Interviewer: A tyrosine lies on a strand amid the binding site of this bacterial target, Activator of Hsp90 ATPase homologue 1/2-like C-terminal domain-containing protein.

The target sequence is: MTDTTFVYVIYMATTPEKLWEALTSSDFTEKYFFGSKIESDWHEGSTITYSRNGQVSDYGTIQKCEPYRLLSFTWTYVADQASRERPSLVTFELKPMDSTTVKLTLKHENLVPADLVDQEDTFEGLNNGWPAILSNLKSLLETGRTLPPISL

The 66-residue starting minibinder is: SKLYATILFFRRKKDGKVKGFLVFQFTEEEKESGIKAAKEEAAKIEAEGDFTVEMFFADSESRRAF

A model of the two together, with the target as the first chain:
């Protein structure tokens, strides 16, 4: 019954429609999300999966899907299934600030302390992984390319 | 005591998309019967002809070793 939450807010020079496509297209997610193809039918109740090299690593169920505005889904890392009491919950909110800029808010709820890693220079832990993923997403949308590979 | 889970993913043959999943959770005492039940369900789904089933197995001790 842990209530740990991670929140990250980032502004991107894009449109809600382009950002939504980048969040929901496996061709995009493969580029910015550590090589993961994220796939779903993108409606409430449908399955969402994360795959690398054809193997599912994470999965969940879509909770809310309001195109261009709000996307929420449960999240379970497959290897944690036996030890976790309940799935975590991811929510993306897209807010147009003007015609050229969108504020993206990520909220990741129902976490346990072990999901967060208090260590520098790592991609381990949601608090290190999410900023790296979202920085790549921002670069991809603003320049057409993700960041150069970061060696840690 | 040690806990276990098996996750089945139902991949539709015609387009390769995962369309659903089932989770089986069990204790050490239930391990043999739990795995058998998961395998029987996988076989039942595959016999319908529209899906392949990908099966994953997890236990609660993998993180506690480190």
């Amino acid at each position: 019954m842990t209530d740990t939450t991670f929140v990250y807010v980032i502004y991107m020079a894009t449109t809600p429609e382009k950002l939504w496509e980048a969040l929901t297209s496996s061709d995009f997610t493969e580029k910015y999300f550590f090589g993961s193809k994220i796939e779903s039918d993108w409606h409430e109740g449908s399955t969402i999966t994360y795959s690398r090299n054809g193997q599912v690593s994470d999965y969940g169920t879509i909770q809310k899907c309001e195109p261009y505005r709000l996307l929420s889904f449960t999240w379970t890392y497959v290897a944690d299934q036996a030890s976790r009491e309940r799935p975590s919950l991811v929510t993306f909110e897209l807010k147009p600030m003007d015609s050229t800029t969108v504020k993206l808010t990520l909220k990741h709820e129902n976490l346990v302390p072990a999901d967060l890693v208090d260590q520098e220079d790592t991609f381990e832990g949601l608090n290190n992984g999410w900023p790296a993923i979202l920085s790549n997403l921002k670069s991809l949308l603003e320049t057409g390319r993700t960041l150069p590979p970061i060696s840690l | 005591s040690k806990l276990y889970a098996t996750i089945l993913f139902f991949r539709r043959k015609k387009d390769g998309k995962v369309k659903g999943f089932l989770v089986f959770q069990f204790t050490e005492e239930e391990k043999e019967s739990g795995i058998k039940a998961a395998k029987e369900e996988a076989a039942k789904i595959e016999a319908e002809g529209d899906f392949t089933v990908e099966m994953f197995f997890a236990d609660s001790e993998s993180r506690r070793a480190f």

How should we read the comparisons?

Designer: The structures are computed, so every binding effect is a prediction, not a measurement. Each design is compared with the baseline, the best so far. "Position" always means the binder, while names like Y59, that tyrosine, mean the target.

Interviewer: Take K to Q at position 19, F to A at 21 and R to E at 63. The lysine pairs with D41, the ring covers T47 and Y59, and the arginine pairs with D80. What happens to affinity?

Designer: Predicted affinity falls sharply, and no reliable pose emerges. Losing two salt bridges and a ring together probably costs too much.

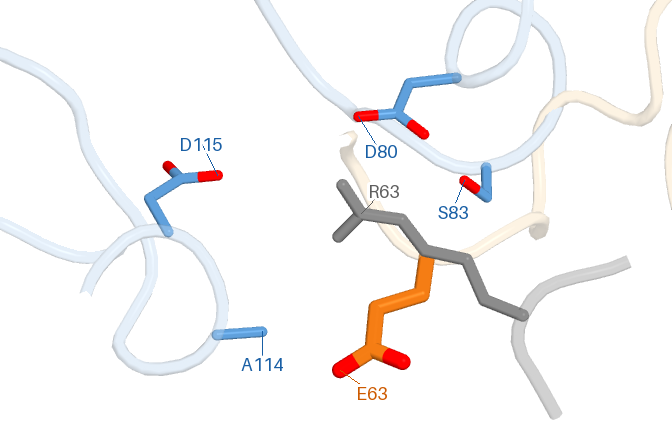
R to E at position 63, overlaid on the earlier pose near D80 and D115, with the old side chain gray, the new orange and target residues blue. The close-ups each come from a single predicted structure, whose polar contacts are dashed; some don't hold up in repeat predictions, and the text doesn't count them.

Interviewer: Do A to F at position 5, F to I at 9 and K to H at 17 give better affinity? Alanine touches Q81 and A82, phenylalanine meets V56, Y59 and V78, and lysine grazes D41.

Designer: No, far poorer predicted affinity, with uncertain placement. Crowding at position 5 or reduced packing at 9 could be responsible.

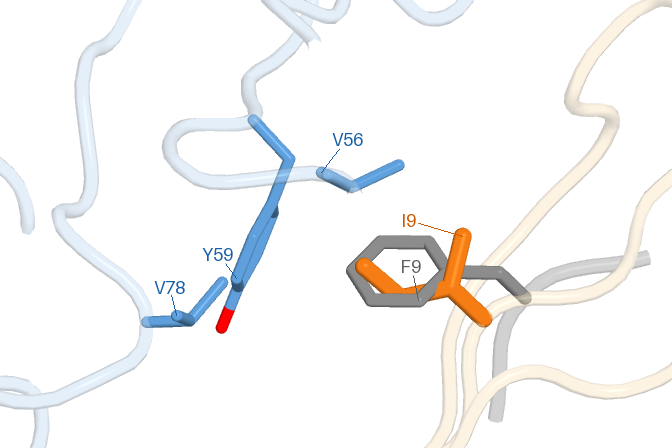
F to I at position 9, beside V56, Y59 and V78.

Interviewer: With I to R at position 7, F to N at 9 and V to L at 18, would it lose grip? Isoleucine touches Y59 and Q81, the ring shares Y59, and valine meets T49.

Designer: Yes, its modelled grip loosens greatly, leaving no dependable pose. Polar groups probably suit the greasy patch around Y59 poorly.

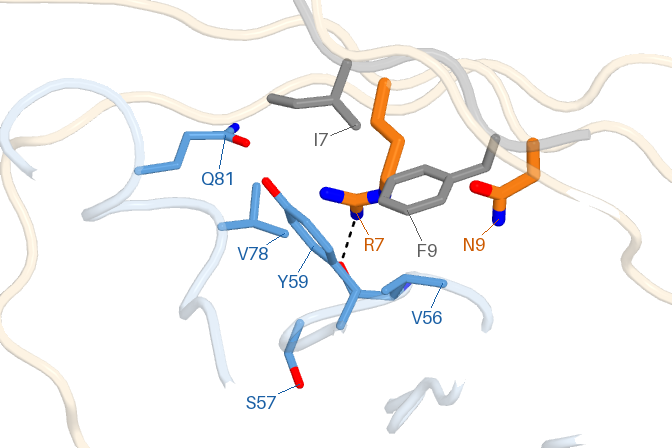
I to R at position 7 and F to N at 9, near V56, Y59, V78 and Q81.

Interviewer: Consider A to Q at position 5 and Q to R at 25. The alanine rests against Q81 and A82, and the glutamine hydrogen-bonds to the Q81 backbone. Weaker or stronger?

Designer: Weaker, the prediction says. Position 5 gains a bond to the D80 backbone, but the arginine finds no steady partner, and positions 7 and 23 leave Q81. Those losses seem to outweigh the gains.

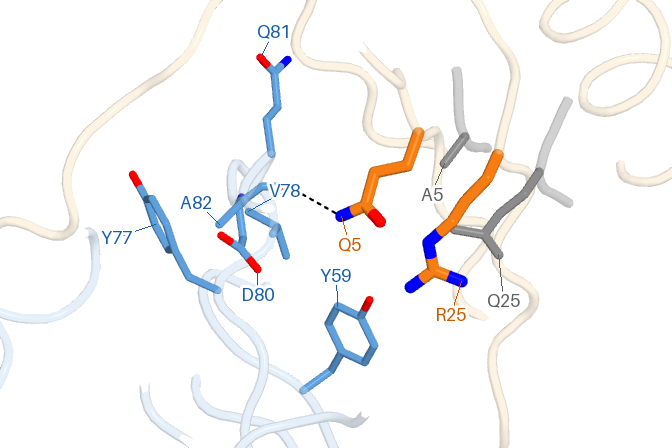
A to Q at position 5 and Q to R at 25, near D80, Q81 and A82.

Interviewer: Do A to S at position 5 and F to L at 56 improve recognition? They replace that same alanine and a ring lying against Q55 and V78.

Designer: No, predicted recognition worsens greatly. Serine bonds to Q81, and leucine touches Q55, V56 and V78. Position 25 loses its Q81 bond, though the contacts hardly explain so large a drop.

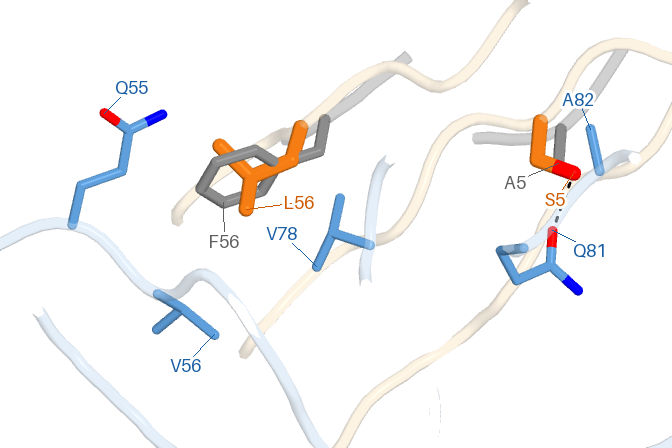
F to L at position 56 and A to S at 5, near Q55, V78 and Q81.

Interviewer: Describe binding with V to I at position 18 and F to Q at 56, where valine touches T49 and the ring meets Q55 and V78.

Designer: It is predicted to bind more tightly, so both swaps enter the baseline. Those contacts persist, glutamine adds a hydrogen bond to the V56 backbone, and position 25 adds one to the R84 backbone. An amide can satisfy backbone groups as phenylalanine and leucine cannot, which may help, although neither swap is tested alone.

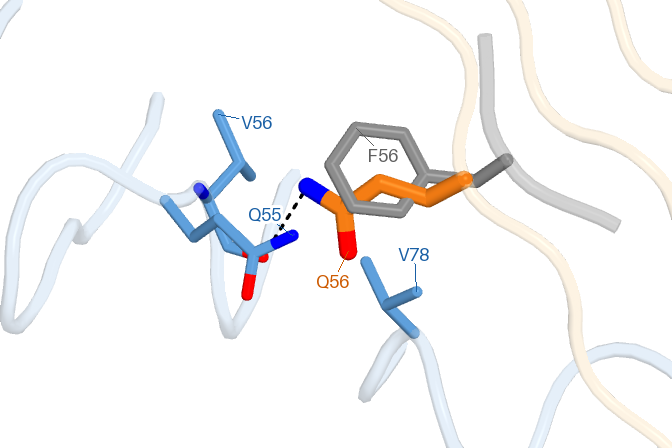
F to Q at position 56, beside Q55, V56 and V78.

Interviewer: What happens to affinity with I to T at position 18, K to S at 19 and F to S at 21? The old residues contact T49, D41 and the Y59 patch, respectively.

Designer: Computed affinity falls. Backbone bonds to E39 and T47 appear, but position 19 loses its salt bridge and position 21 keeps only Y59. The serines are probably too short to substitute.

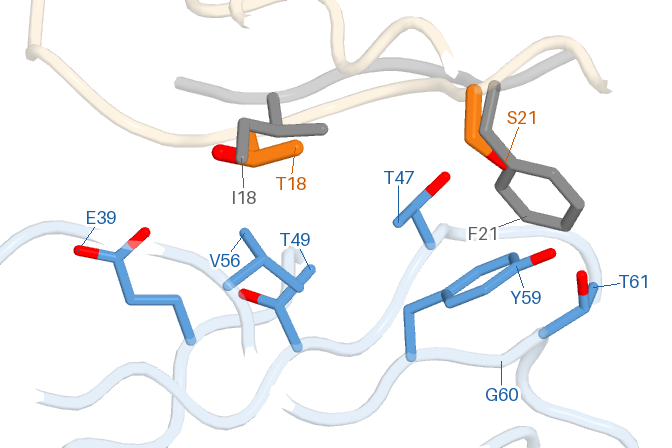
I to T at position 18 and F to S at 21, near E39, T47, T49 and Y59.

Interviewer: Is affinity better with F to A at position 9 and K to I at 17? The ring spans V56, Y59 and V78, and this lysine now pairs with D41.

Designer: No, predicted affinity is much poorer. Alanine makes no lasting contact, and isoleucine only brushes D41. An emptied hydrophobic patch and a lost charge pair could both contribute.

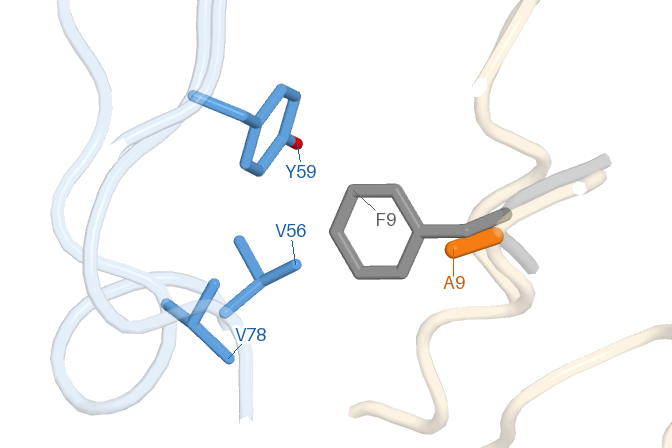
F to A at position 9, facing V56, Y59 and V78.

Interviewer: Would G to K at position 20, F to L at 21 and S to P at 60 cost grip? Glycine grazes T47, the ring covers T47, Y59 and G60, and serine skims A82 and S83.

Designer: Yes, grip is expected to loosen severely. Without a trustworthy pose, I can only suspect that the neighboring swaps disturb the binder's second strand where it meets T47.

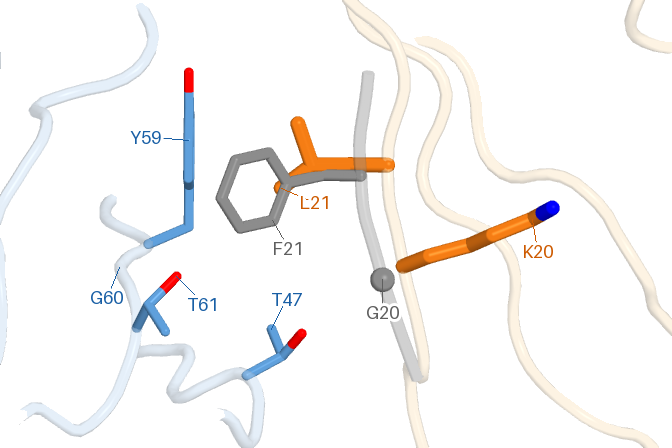
F to L at position 21 and G to K at 20, near T47, Y59 and G60.

Interviewer: Take K to L at position 19, F to A at 21 and A to T at 65. These replace the D41 partner, that same ring and an alanine whose backbone bonds to Y77. Weaker or stronger?

Designer: Much weaker, by prediction. Leucine keeps the backbone bond to T47 but cannot pair with D41, alanine reaches only Y59, and threonine scarcely meets Y77. The three losses probably add up.

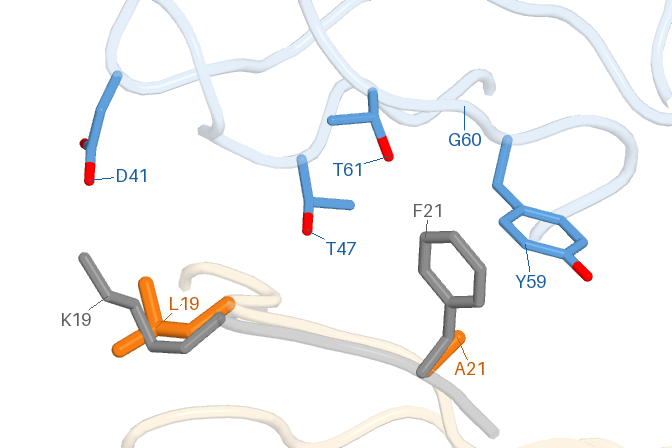
F to A at position 21 and K to L at 19, near D41, T47 and Y59.

Interviewer: Does recognition improve with I to W at position 7 and D to V at 59? Isoleucine sits against Y59 and Q81, while aspartate brushes A79 and A82.

Designer: No, modelled recognition is far worse, with no convincing placement. Tryptophan may be too bulky for this spot on the binder's first strand.

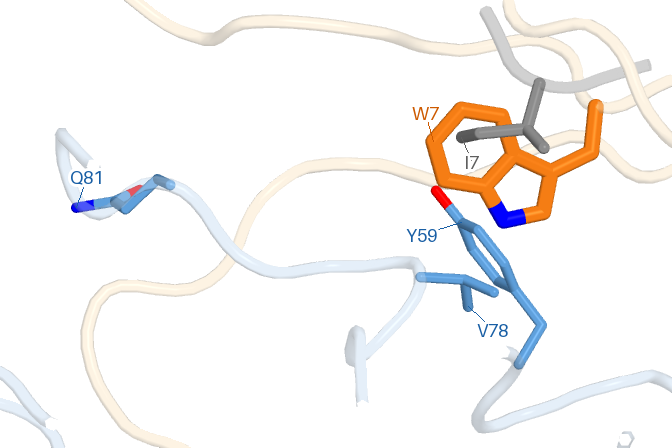
I to W at position 7, beside Y59, V78 and Q81.

Interviewer: Describe binding with F to Y at position 9 and F to L at 21, the two rings touching Y59.

Designer: It is predicted to bind far more weakly than the baseline, and its pose is unresolved. The swaps look conservative, but burying a hydroxyl or giving up a flat ring could each spoil the fit.

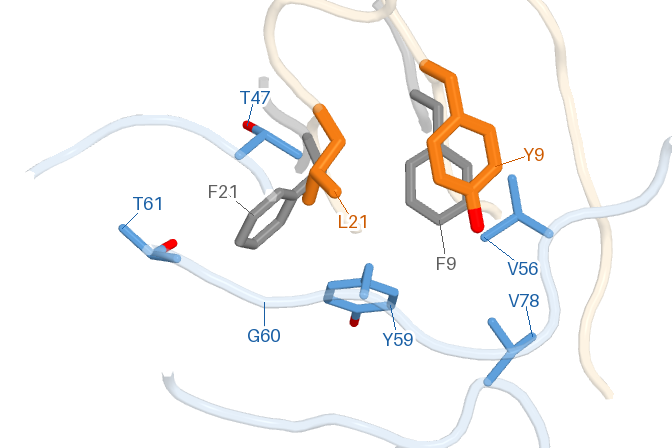
F to L at position 21 and F to Y at 9, near T47, V56, Y59 and V78.

Interviewer: What happens to affinity with L to Y at position 3, Q to F at 56 and R to L at 64? Leucine touches A82, glutamine bonds to V56, and arginine lies on Y77 while pairing with D80 and D115.

Designer: Predicted affinity falls steeply. Tyrosine only grazes A82. The other two still pack, but the V56 hydrogen bond and both salt bridges vanish, suggesting that packing alone is a poor replacement.

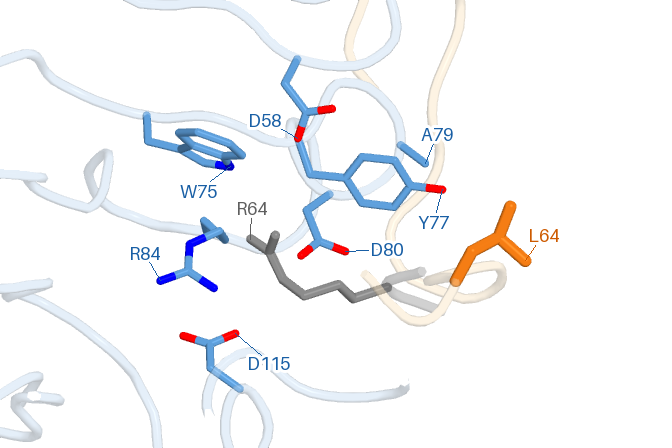
R to L at position 64, near Y77, D80 and D115.

Interviewer: Do F to W at position 9 and A to E at 65 give better affinity? The ring contacts V56, Y59 and V78, and the alanine backbone bonds to Y77.

Designer: No, computed affinity is poorer. Glutamate keeps the backbone bond, but tryptophan misses V78, position 7 leaves Y59, and position 66 leaves F33 and W75. Either swap might shift how the binder sits.

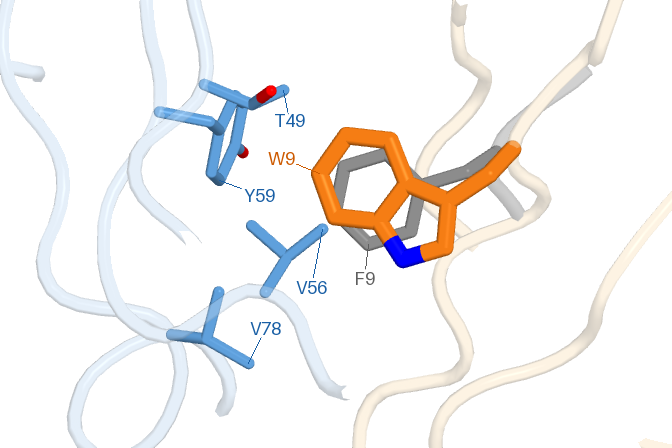
F to W at position 9, beside V56, Y59 and V78.

Interviewer: Would it lose grip with L to R at position 3, K to L at 31 and E to Q at 54? Only the leucine has a steady contact, with A82.

Designer: No, its predicted grip tightens, and all three swaps join the baseline. Glutamine bonds to the G54 backbone, while position 56 shifts its packing from V78 to V56. Arginine merely skims A82, and position 31, in the helix, still has no steady partner. The new bond is a plausible contributor, since an amide can donate a hydrogen bond and charged glutamate cannot, but the credit stays shared.

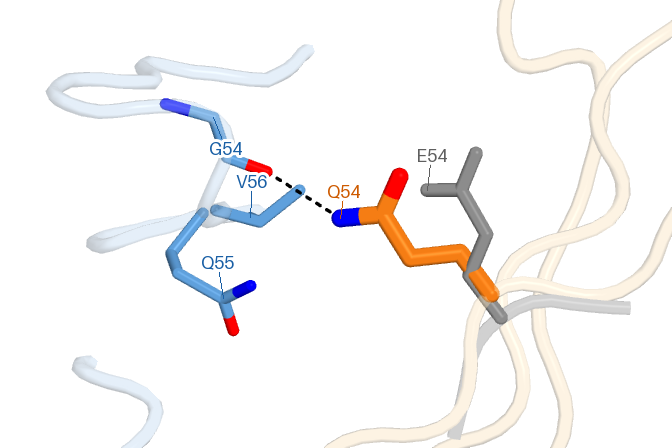
E to Q at position 54, beside G54, Q55 and V56.

Interviewer: Consider A to P at position 58, S to A at 60 and F to L at 66. Alanine touches A79, serine skims A82 and S83, and the ring nestles among F33, F34, L126, G129 and I133. Weaker or stronger?

Designer: Weaker is the prediction. Proline adds V78, position 60 loses touch, and leucine trades F33 for W75 and W130. These contacts don't clearly explain the decline.

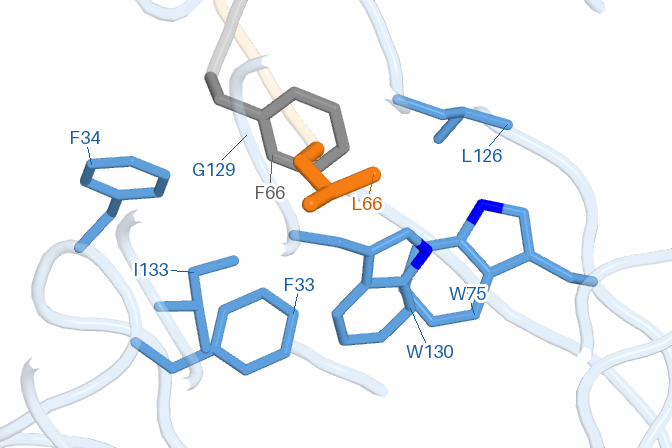
F to L at position 66, with the old binder overlaid on the new pose, near F33, F34, W75 and W130.

Interviewer: Do R to H at position 3, Q to M at 25 and Q to Y at 54 improve recognition? Arginine grazes A82, and the glutamines bond to backbone, the first at Q81 and R84, the second at G54.

Designer: No, predicted recognition worsens markedly. Histidine still grazes A82, methionine rests on it, and tyrosine lies against Q55 and V56. Trading hydrogen bonds for packing is the likely cost.

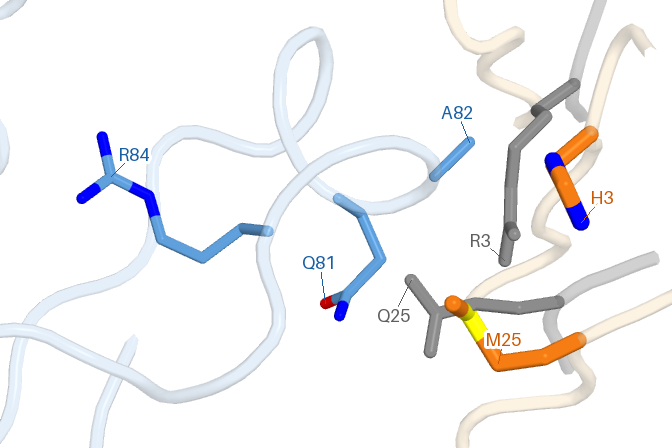
Q to M at position 25 and R to H at 3, near Q81, A82 and R84.

Interviewer: Which design is best overall?

Designer: The one carrying L to R at position 3, V to I at 18, K to L at 31, E to Q at 54 and F to Q at 56. It is predicted to bind better than the start, with a confidently modelled interface.

Its sequence is: SKRYATILFFRRKKDGKIKGFLVFQFTEEELESGIKAAKEEAAKIEAEGDFTVQMQFADSESRRAF

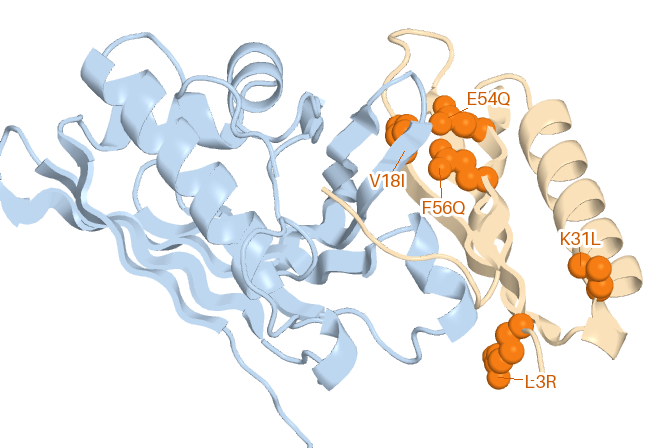
The whole final complex, with the target pale blue, the binder pale orange and side chains that differ from the start as orange spheres.

Interviewer: What does this target want from a binder?

Designer: The predictions favor phenylalanines at positions 9 and 21 against the Y59 patch, with alanine at 5 and isoleucine at 7 beside Q81. Around these, they favor glutamines at positions 25, 54 and 56 to bond with target backbone, and lysines at 17 and 19 to pair with D41. In the tail, they favor arginine at position 64 on Y77 and phenylalanine at 66 in the hydrophobic pocket by F33 and F34.

The swaps come in groups, so each preference is an inference. Still, the predictions argue against resizing the central rings, putting charge or bulk at position 7, removing the partners of D41, or replacing the backbone-binding glutamines with greasy side chains.